# Antibody Fv variants against an ArsR family regulator

The target was an ArsR family DNA-binding transcriptional regulator from Actinomycetes.

Target sequence: MSDGVFAALANPTRRAVLTLLQRNGPMAVGDIAAALDVVGPTLSGHLKVLRAADLVDTRRQGTTIRYVTKMSVLEGAIAELMENMRLGARNGEVSDGDD

Starting Fv, with the heavy chain (HC) and light chain (LC) each numbered sequentially: VH: QVQLQESGPGLVKPSETLSLTCTVSGFSVSGYPWHWVRQAPGKGLEWLGVIESDGDTDYNTPFTSRLTISVDTSKNQFSLKLSSVTAADTAVYYCARFGNDASAHWGQGTLVTVSS VL: EIVLTQSPDFQSVTPKEKVTITCRASQSIDGYLHWYQQKPDQSPKLLIKHATTLVSGIPSRFSGSGSGTDFTLTINSLEAEDAATYYCQQVMVFPLTFGQGTKLEIK

Co-folded model of the target and the binder:
């Protein structure tokens, strides 16, 4: 779960896509490309990566496909990372021999 | 401010490899696509290819067998190699990033002449 | 491959006139079209992005219109500094392609 999400977030354009969708709600791919100044094929590649990480989904409105964020997936991955770091910190608190 | 600057030999002999480097300043080369475009003297613009942020490349059809675009992240540069050149490859070569504001996207261009 | 055909190839115009340059795509490119201006010995300069959006810093006498296959660049009151070659570019699919260019000269 989290490796795919964090790999998807490792690119600034993909983070900008998520931020844009969160602020504006559902958007068609052409509107995303225009807002972010990204050529079509490059944006399509990013959306594929985001969708594979389950960070976006699509909704069909007639002939138009709109992208939406799946913020619960992002929040879940961040929560899991933070929990792993807290468990590591608690193990480090007890001593070198207790890890 | 993003700035792009082409560098490389201005003269290349026929059948040899044309090699150019674009130095990117004010911005990391990592995580973004980078393009090469050329323009023969007195002619129009011709897109050569792109290297995507993941290292995938896409080349214009006439160049698929001769063109290599690569990135050197340690030097914040990307490069073009065009093998087996002829006089038809004489052009001004531009490195570029598309889709942003007008002042930040194109290098100055460098003329490469293919001649004996 | 998407072919872009500009019209006219060349135009000699009087200052203050309205100038219209067209770009026709061989298949729909929706709004994935950019317009560039290139002066002699300079890099291309982006004027219009995504068919209709004027780039910041570009004079308001420039405008773009169209979608699908037919696109137009308009210069509403030509200035002497607008003498240049103009290119359209599609950015919908690889390979990215440019129109053949339209050269504007001042009478």
């Amino acid at each position: 779960m989290s490796d795919g999400v964090f790999a998807a977030l490792a690119n600034p354009t993909r983070r900008a896509v998520l931020t844009l969708l969160q602020r504006n709600g559902p958007m068609a791919v052409g509107d995303i490309a225009a807002a972010l100044d990204v050529v079509g094929p490059t944006l399509s590649g990013h959306l594929k990566v985001l969708r594979a990480a389950d960070l976006v989904d699509t909704r069909r409105q007639g002939t138009t496909i709109r992208y939406v964020t799946k913020m619960s997936v992002l929040e879940g991955a961040i929560a899991e990372l933070m929990e792993n770091m807290r468990l590591g910190a608690r193990n480090g608190e007890v001593s070198d021999g207790d890890d | 401010q993003v700035q792009l600057q082409e560098s490389g030999p201005g003269l290349v002999k026929p059948s040899e490899t044309l090699s150019l480097t674009c130095t990117v300043s004010g911005f990391s080369v990592s995580g973004y696509p980078w393009h090469w475009v050329r323009q023969a003297p007195g002619k129009g613009l011709e897109w050569l290819g792109v290297i995507e942020s993941d290292g995938d490349t896409d080349y214009n059809t006439p160049f698929t067998s001769r063109l290599t675009i690569s990135v050197d992240t340690s030097k914040n540069q990307f490069s073009l190699k065009l093998s087996s050149v002829t006089a038809a490859d004489t052009a001004v070569y531009y490195c570029a990033r598309f889709g942003n504001d007008a002042s930040a996207h194109w290098g100055q261009g460098t003329l490469v002449t293919v001649s004996s | 491959e998407i072919v872009l055909t500009q019209s006219p190839d060349f135009q000699s115009v009087t200052p203050k006139e309205k100038v219209t340059i067209t770009c026709r795509a061989s298949q729909s490119i929706d709004g994935y079209l950019h317009w560039y201006q290139q002066k002699p010995d300079q890099s291309p300069k982006l004027l219009i992005k995504h068919a209709t959006t004027l780039v910041s810093g570009i004079p308001s006498r420039f405008s773009g219109s169209g979608s699908g296959t037919d696109f137009t660049l308009t210069i509403n009151s030509l200035e002497a500094e607008d003498a240049a070659t103009y290119y359209c570019q599609q950015v919908m699919v690889f390979p990215l392609t440019f129109g053949q260019g339209t050269k504007l000269e001042i009478k």

Every structure and binding outcome here was computed, and none was measured.

## 1. HC P33T

HC P33, in CDR-H1, only grazed target T42. The P33T variant, set against the starting design, was predicted to be a far weaker binder. It could not be placed reliably on the target, and proline stayed. So small a contact hardly explained the loss, but the rigid ring may have helped shape the loop.

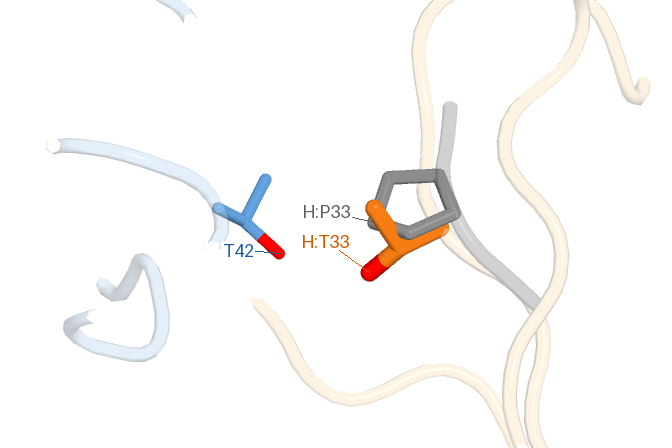
HC P33T near target T42, overlaid on the earlier pose, with the old side chain gray, the new one orange and the target blue. Each close-up shows one of several predicted models, with close polar atoms joined by dashes; only those that persist from model to model count as bonds in the text.

## 2. HC E52R

HC E52, in CDR-H2, lay against target T42 and hydrogen-bonded to it. Of the running best and the E52R variant, the better predicted binder was the running best, by a wide margin. The variant had no dependable pose. Arginine is longer than glutamate, opposite in charge and a hydrogen-bond donor, so it probably could not take over the pairing with the threonine.

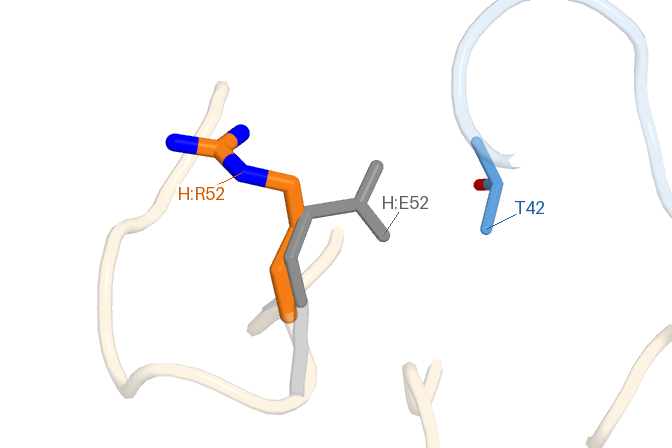
HC E52R near target T42, overlaid on the earlier pose.

## 3. LC V91Y

LC V91, in CDR-L3, rested against target V39 and shared a backbone hydrogen bond with target G40. Had V91Y been adopted, the expected hold on the target would have been much weaker. No convincing complex emerged. Tyrosine was probably too bulky for a spot where the two backbones came so close.

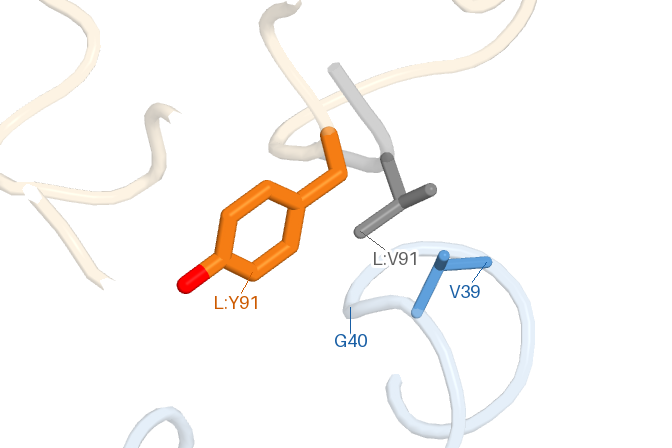
LC V91Y with target V39 and G40.

## 4. LC F94L

LC F94, also in CDR-L3, leaned on target P41. The F94L variant, compared with the running best, was a weaker binder in the prediction. Its position on the target was uncertain. In this setting, leucine may have covered the proline less well than the aromatic ring did.

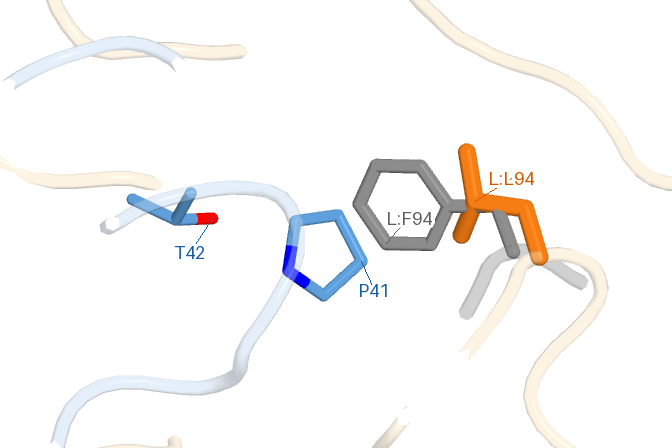
LC F94L near target P41 and T42, overlaid on the earlier pose.

## 5. LC Y32F

LC Y32, in CDR-L1, covered target G30, A33 and G40. Between the running best and the Y32F variant, the better computed binder was the variant, which became the new running best. Phenylalanine touched the same residues. Glycine and alanine offer no polar side chains, so the tyrosine hydroxyl may have been partly buried without a good partner.

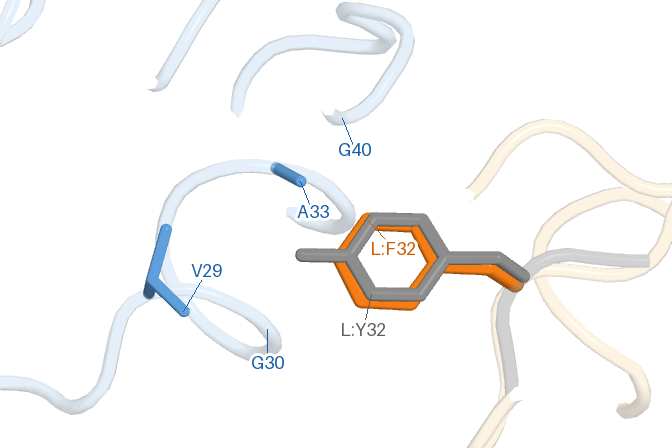
LC Y32F with target V29, G30, A33 and G40.

## 6. LC H50F

LC H50, in CDR-L2, sat against target A33 and A34 in the running best. With H50F, the target was predicted to be held more tightly, and the mutation was carried forward. Phenylalanine stayed on the alanines and also reached target D37. A larger, nonpolar ring probably suited these helical methyl groups better than the polar imidazole did.

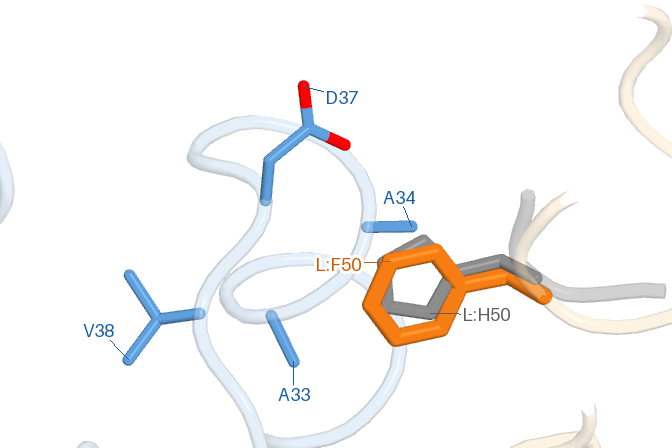
LC H50F with target A33, A34, D37 and V38.

## 7. HC G31K

HC G31, in CDR-H1, hydrogen-bonded through its backbone to target N11. The G31K variant, set against the running best, was modelled as a weaker binder. Lysine touched target P12, but the N11 bond and the contact between HC Y32 and P12 disappeared. A backbone hydrogen bond to target D37 also passed from HC N100 to HC D101. The long side chain may have disturbed the close fit of CDR-H1.

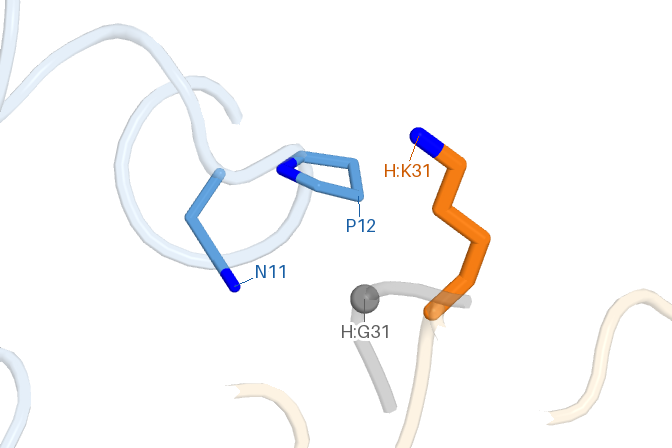
HC G31K with target N11 and P12.

## 8. LC F50S

LC F50 spanned target A33, A34 and D37. Of the running best and the F50S variant, the prediction strongly favored the running best. Serine reached only A34, and HC N100 lost its backbone hydrogen bond to target D37. A small polar side chain probably left much of the alanine patch uncovered.

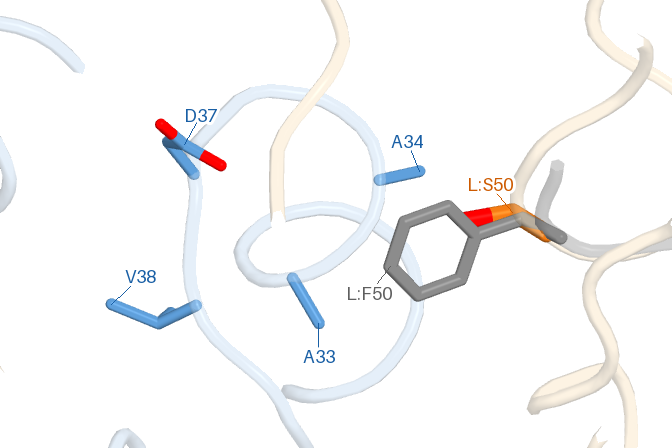
LC F50S with target A33, A34, D37 and V38.

## 9. HC G31D, LC F50H and LC F94Y

This candidate combined HC G31D, LC F50H and LC F94Y. Beforehand, HC G31 bonded to target N11, LC F50 covered target A33, A34 and D37, and LC F94 met target P41. Had the set been adopted, the target would have been held more weakly, according to the prediction.

HC D31 kept the backbone bond to N11 and added contact with target P12. LC Y94 stayed on P41 and hydrogen-bonded to target T42, while LC H50 touched the alanines but not D37. Reversing the mutation of candidate 6 plausibly contributed, although the three effects could not be separated.

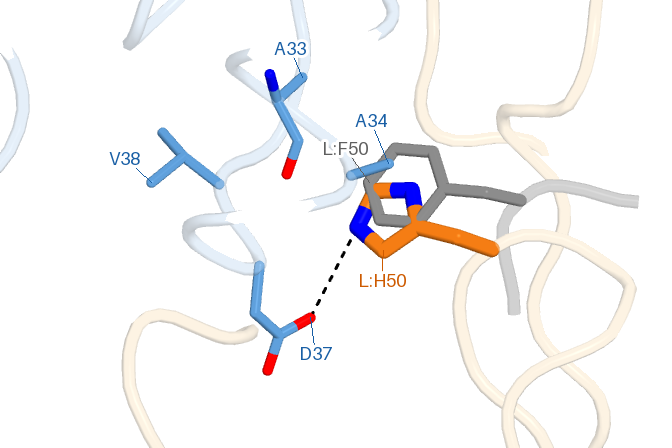
LC F50H with target A33, A34, D37 and V38.

## 10. LC F50R

Arginine replaced the LC F50 ring that lay across target A33, A34 and D37. The F50R variant, next to the running best, was computed to be a much weaker binder.

Arginine touched only A34, and the pose shifted. In CDR-H3, HC N100 met target A33, while HC D101 met A34 and made a backbone hydrogen bond to D37. Meanwhile, HC G31 lost target N11, HC Y32 lost target P12, and LC K49 no longer lay against D37. A flexible, charged side chain apparently fitted the nonpolar patch poorly enough to unsettle distant contacts.

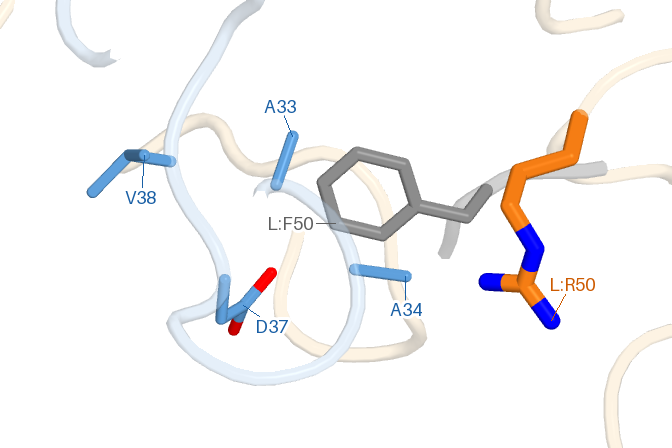
LC F50R with target A33, A34, D37 and V38.

## 11. HC G31V

Valine replaced HC G31, whose backbone bonded to target N11. Of the two designs, the better predicted binder was the running best. Like lysine, valine touched target P12, while the N11 bond and the HC Y32 contact with P12 were lost. Aspartate had preserved both in candidate 9, so the likely problem was the fit of these particular side chains rather than a strict need for glycine.

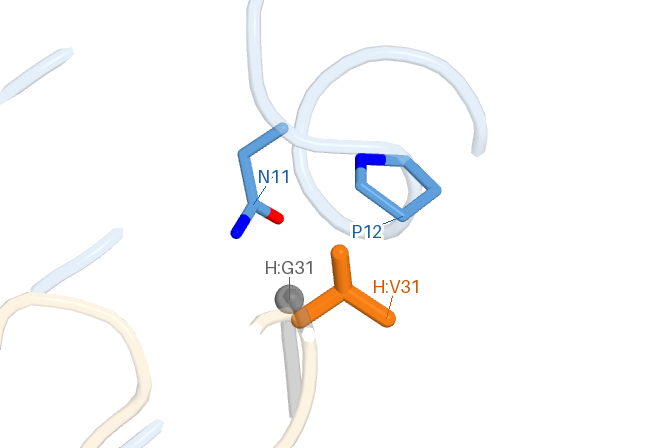
HC G31V with target N11 and P12.

## 12. LC M92Q

LC M92, in CDR-L3, made only glancing contact with target G40 and P41. With M92Q, the target was expected to be held about equally tightly, and the running best kept methionine. Glutamine was just as peripheral, which suggested that neither side chain contributed much.

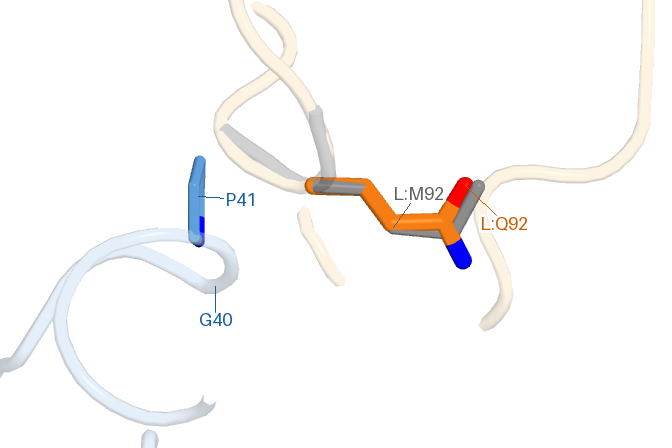
LC M92Q with target G40 and P41.

## 13. LC F50Y

This mutation added a hydroxyl to the LC F50 ring, which contacted target A33, A34 and D37. The F50Y variant, set against the running best, was a weaker predicted binder. Tyrosine kept those contacts and hydrogen-bonded to the backbone of target A33 and V38, but HC N100 lost its backbone bond to D37. The new bonds may not have repaid that loss and the cost of stripping water from the hydroxyl.

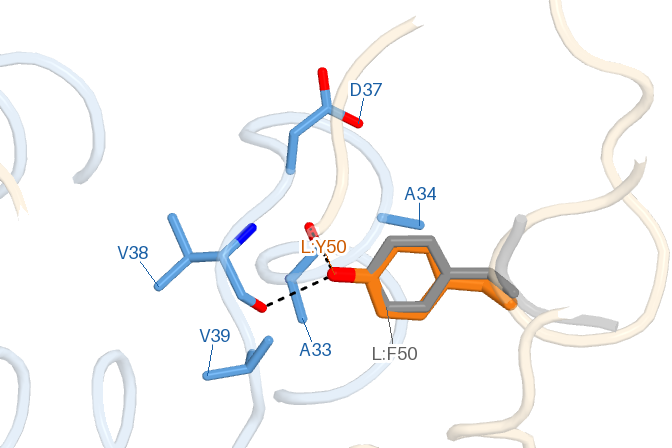
LC F50Y with target A33, A34, D37, V38 and V39.

## 14. HC S53Y, LC V93T and LC F94L

This candidate joined HC S53Y in CDR-H2 with LC V93T and LC F94L in CDR-L3. HC S53 had hydrogen-bonded to target N11, while LC V93 skimmed target P41 and LC F94 rested on it. Between the running best and the variant, the better modelled binder was the variant, and all three mutations were carried forward.

HC Y53 gave up N11, lay along target T42, G45 and H46, and hydrogen-bonded to the G45 backbone. LC T93 remained marginal, and LC L94 still met P41. Elsewhere, HC P33 settled against T42, LC L96 reached P41, and HC N100 hydrogen-bonded to target T13.

Glycine leaves room on a helix face for an aromatic ring, which made the tyrosine a plausible contributor, but no variant isolated it. F94L alone had fared worse in candidate 4, so its cost was either outweighed or absent in this setting.

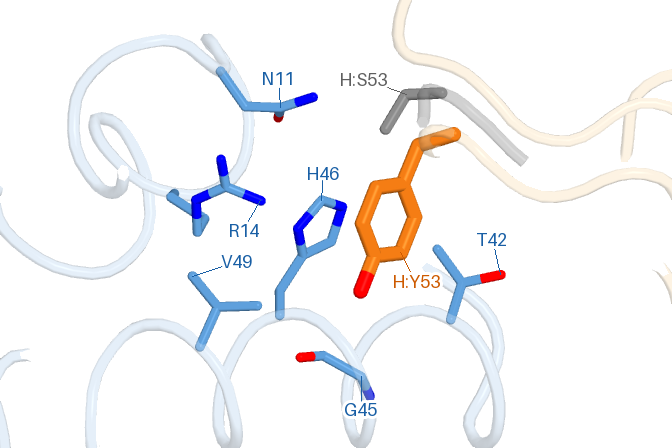
HC S53Y with target N11, R14, T42, G45, H46 and V49.

## 15. HC D101G

HC D101, in CDR-H3, lay just within reach of target D37. With D101G, a tighter hold on the target was predicted, and the candidate became the running best. Glycine made no consistent target contact. Its neighbor HC N100 gained contact with target V38 and, in this comparison, lost a backbone hydrogen bond to D37. The contacts alone did not explain the gain. Removing a negative charge near D37 may have eased repulsion, or glycine may have let the loop relax.

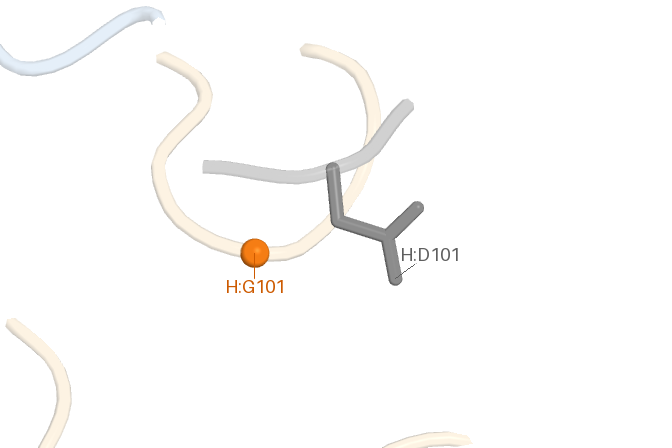
HC D101G, with no target residue near enough to be drawn.

## 16. LC F32L, LC F50I and LC V91M

This candidate carried LC F32L, F50I and V91M. LC F32 had covered target G30, A33 and G40, and LC F50 target A33, A34 and D37. LC V91 had touched target V39 and bonded to the G40 backbone. The variant, set against the running best, was predicted to be a far weaker binder and was not kept.

No reliable binding arrangement was found. Replacing both flat rings with branched side chains while lengthening LC residue 91 probably spoiled the fit, though no single mutation could be blamed.

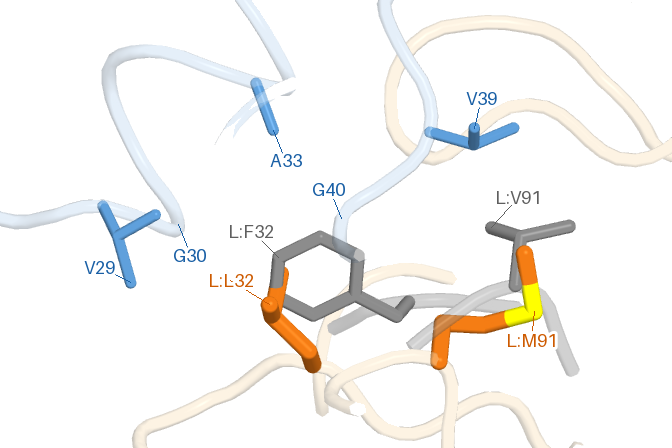
LC F32L and LC V91M with target V29, G30, A33, V39 and G40.

## The resulting design

The overall best was candidate 15, which was predicted to bind far better than the start. It carried HC S53Y and D101G together with LC Y32F, H50F, V93T and F94L.

Final sequence: VH: QVQLQESGPGLVKPSETLSLTCTVSGFSVSGYPWHWVRQAPGKGLEWLGVIEYDGDTDYNTPFTSRLTISVDTSKNQFSLKLSSVTAADTAVYYCARFGNGASAHWGQGTLVTVSS VL: EIVLTQSPDFQSVTPKEKVTITCRASQSIDGFLHWYQQKPDQSPKLLIKFATTLVSGIPSRFSGSGSGTDFTLTINSLEAEDAATYYCQQVMTLPLTFGQGTKLEIK

Its interface was modelled with confidence and included a salt bridge between framework residue LC K49 and target D37. This model also showed a backbone hydrogen bond between HC N100 and D37, so the loss noted for candidate 15 was uncertain.

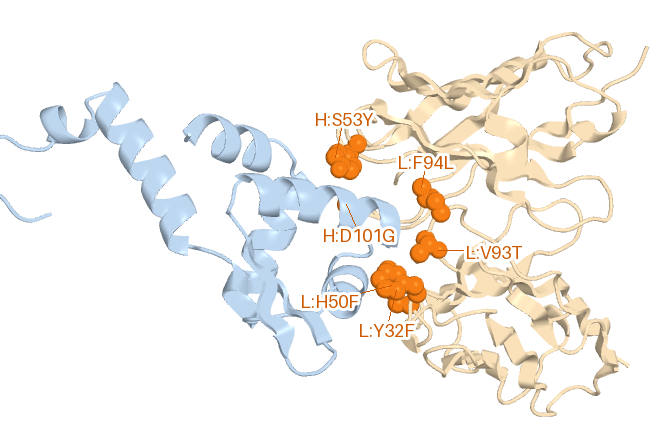
The whole final complex, with the target pale blue, the binder pale orange and the side chains that differ from the start as orange spheres.

## What the target wanted from a binder

The predictions favored nonpolar aromatic rings over the target's small residues G30, A33, A34 and G40. Phenylalanine beat tyrosine at LC 32, and beat histidine, tyrosine, serine and arginine at LC 50. Compact valine suited LC 91, beside target V39 and the G40 backbone. Target P41 was met by nonpolar side chains at LC 94 and 96, although leucine at 94 succeeded only alongside other mutations. LC 92 tolerated glutamine.

On the heavy chain, the predictions favored P33 and E52 around target T42, glycine at 31 beside target N11, and glycine over aspartate at 101. In the best combination, HC Y53 covered target T42, G45 and H46, HC Y32 rested on target P12, and HC N100 engaged target T13 and V38.

The predictions argued most strongly against serine or arginine at LC 50, tyrosine at LC 91, arginine at HC 52, threonine at HC 33, and the combination of LC F32L, F50I and V91M. They also disfavored lysine and valine at HC 31. Over the target's alanine patch, they rewarded close nonpolar coverage more than added hydrogen bonds.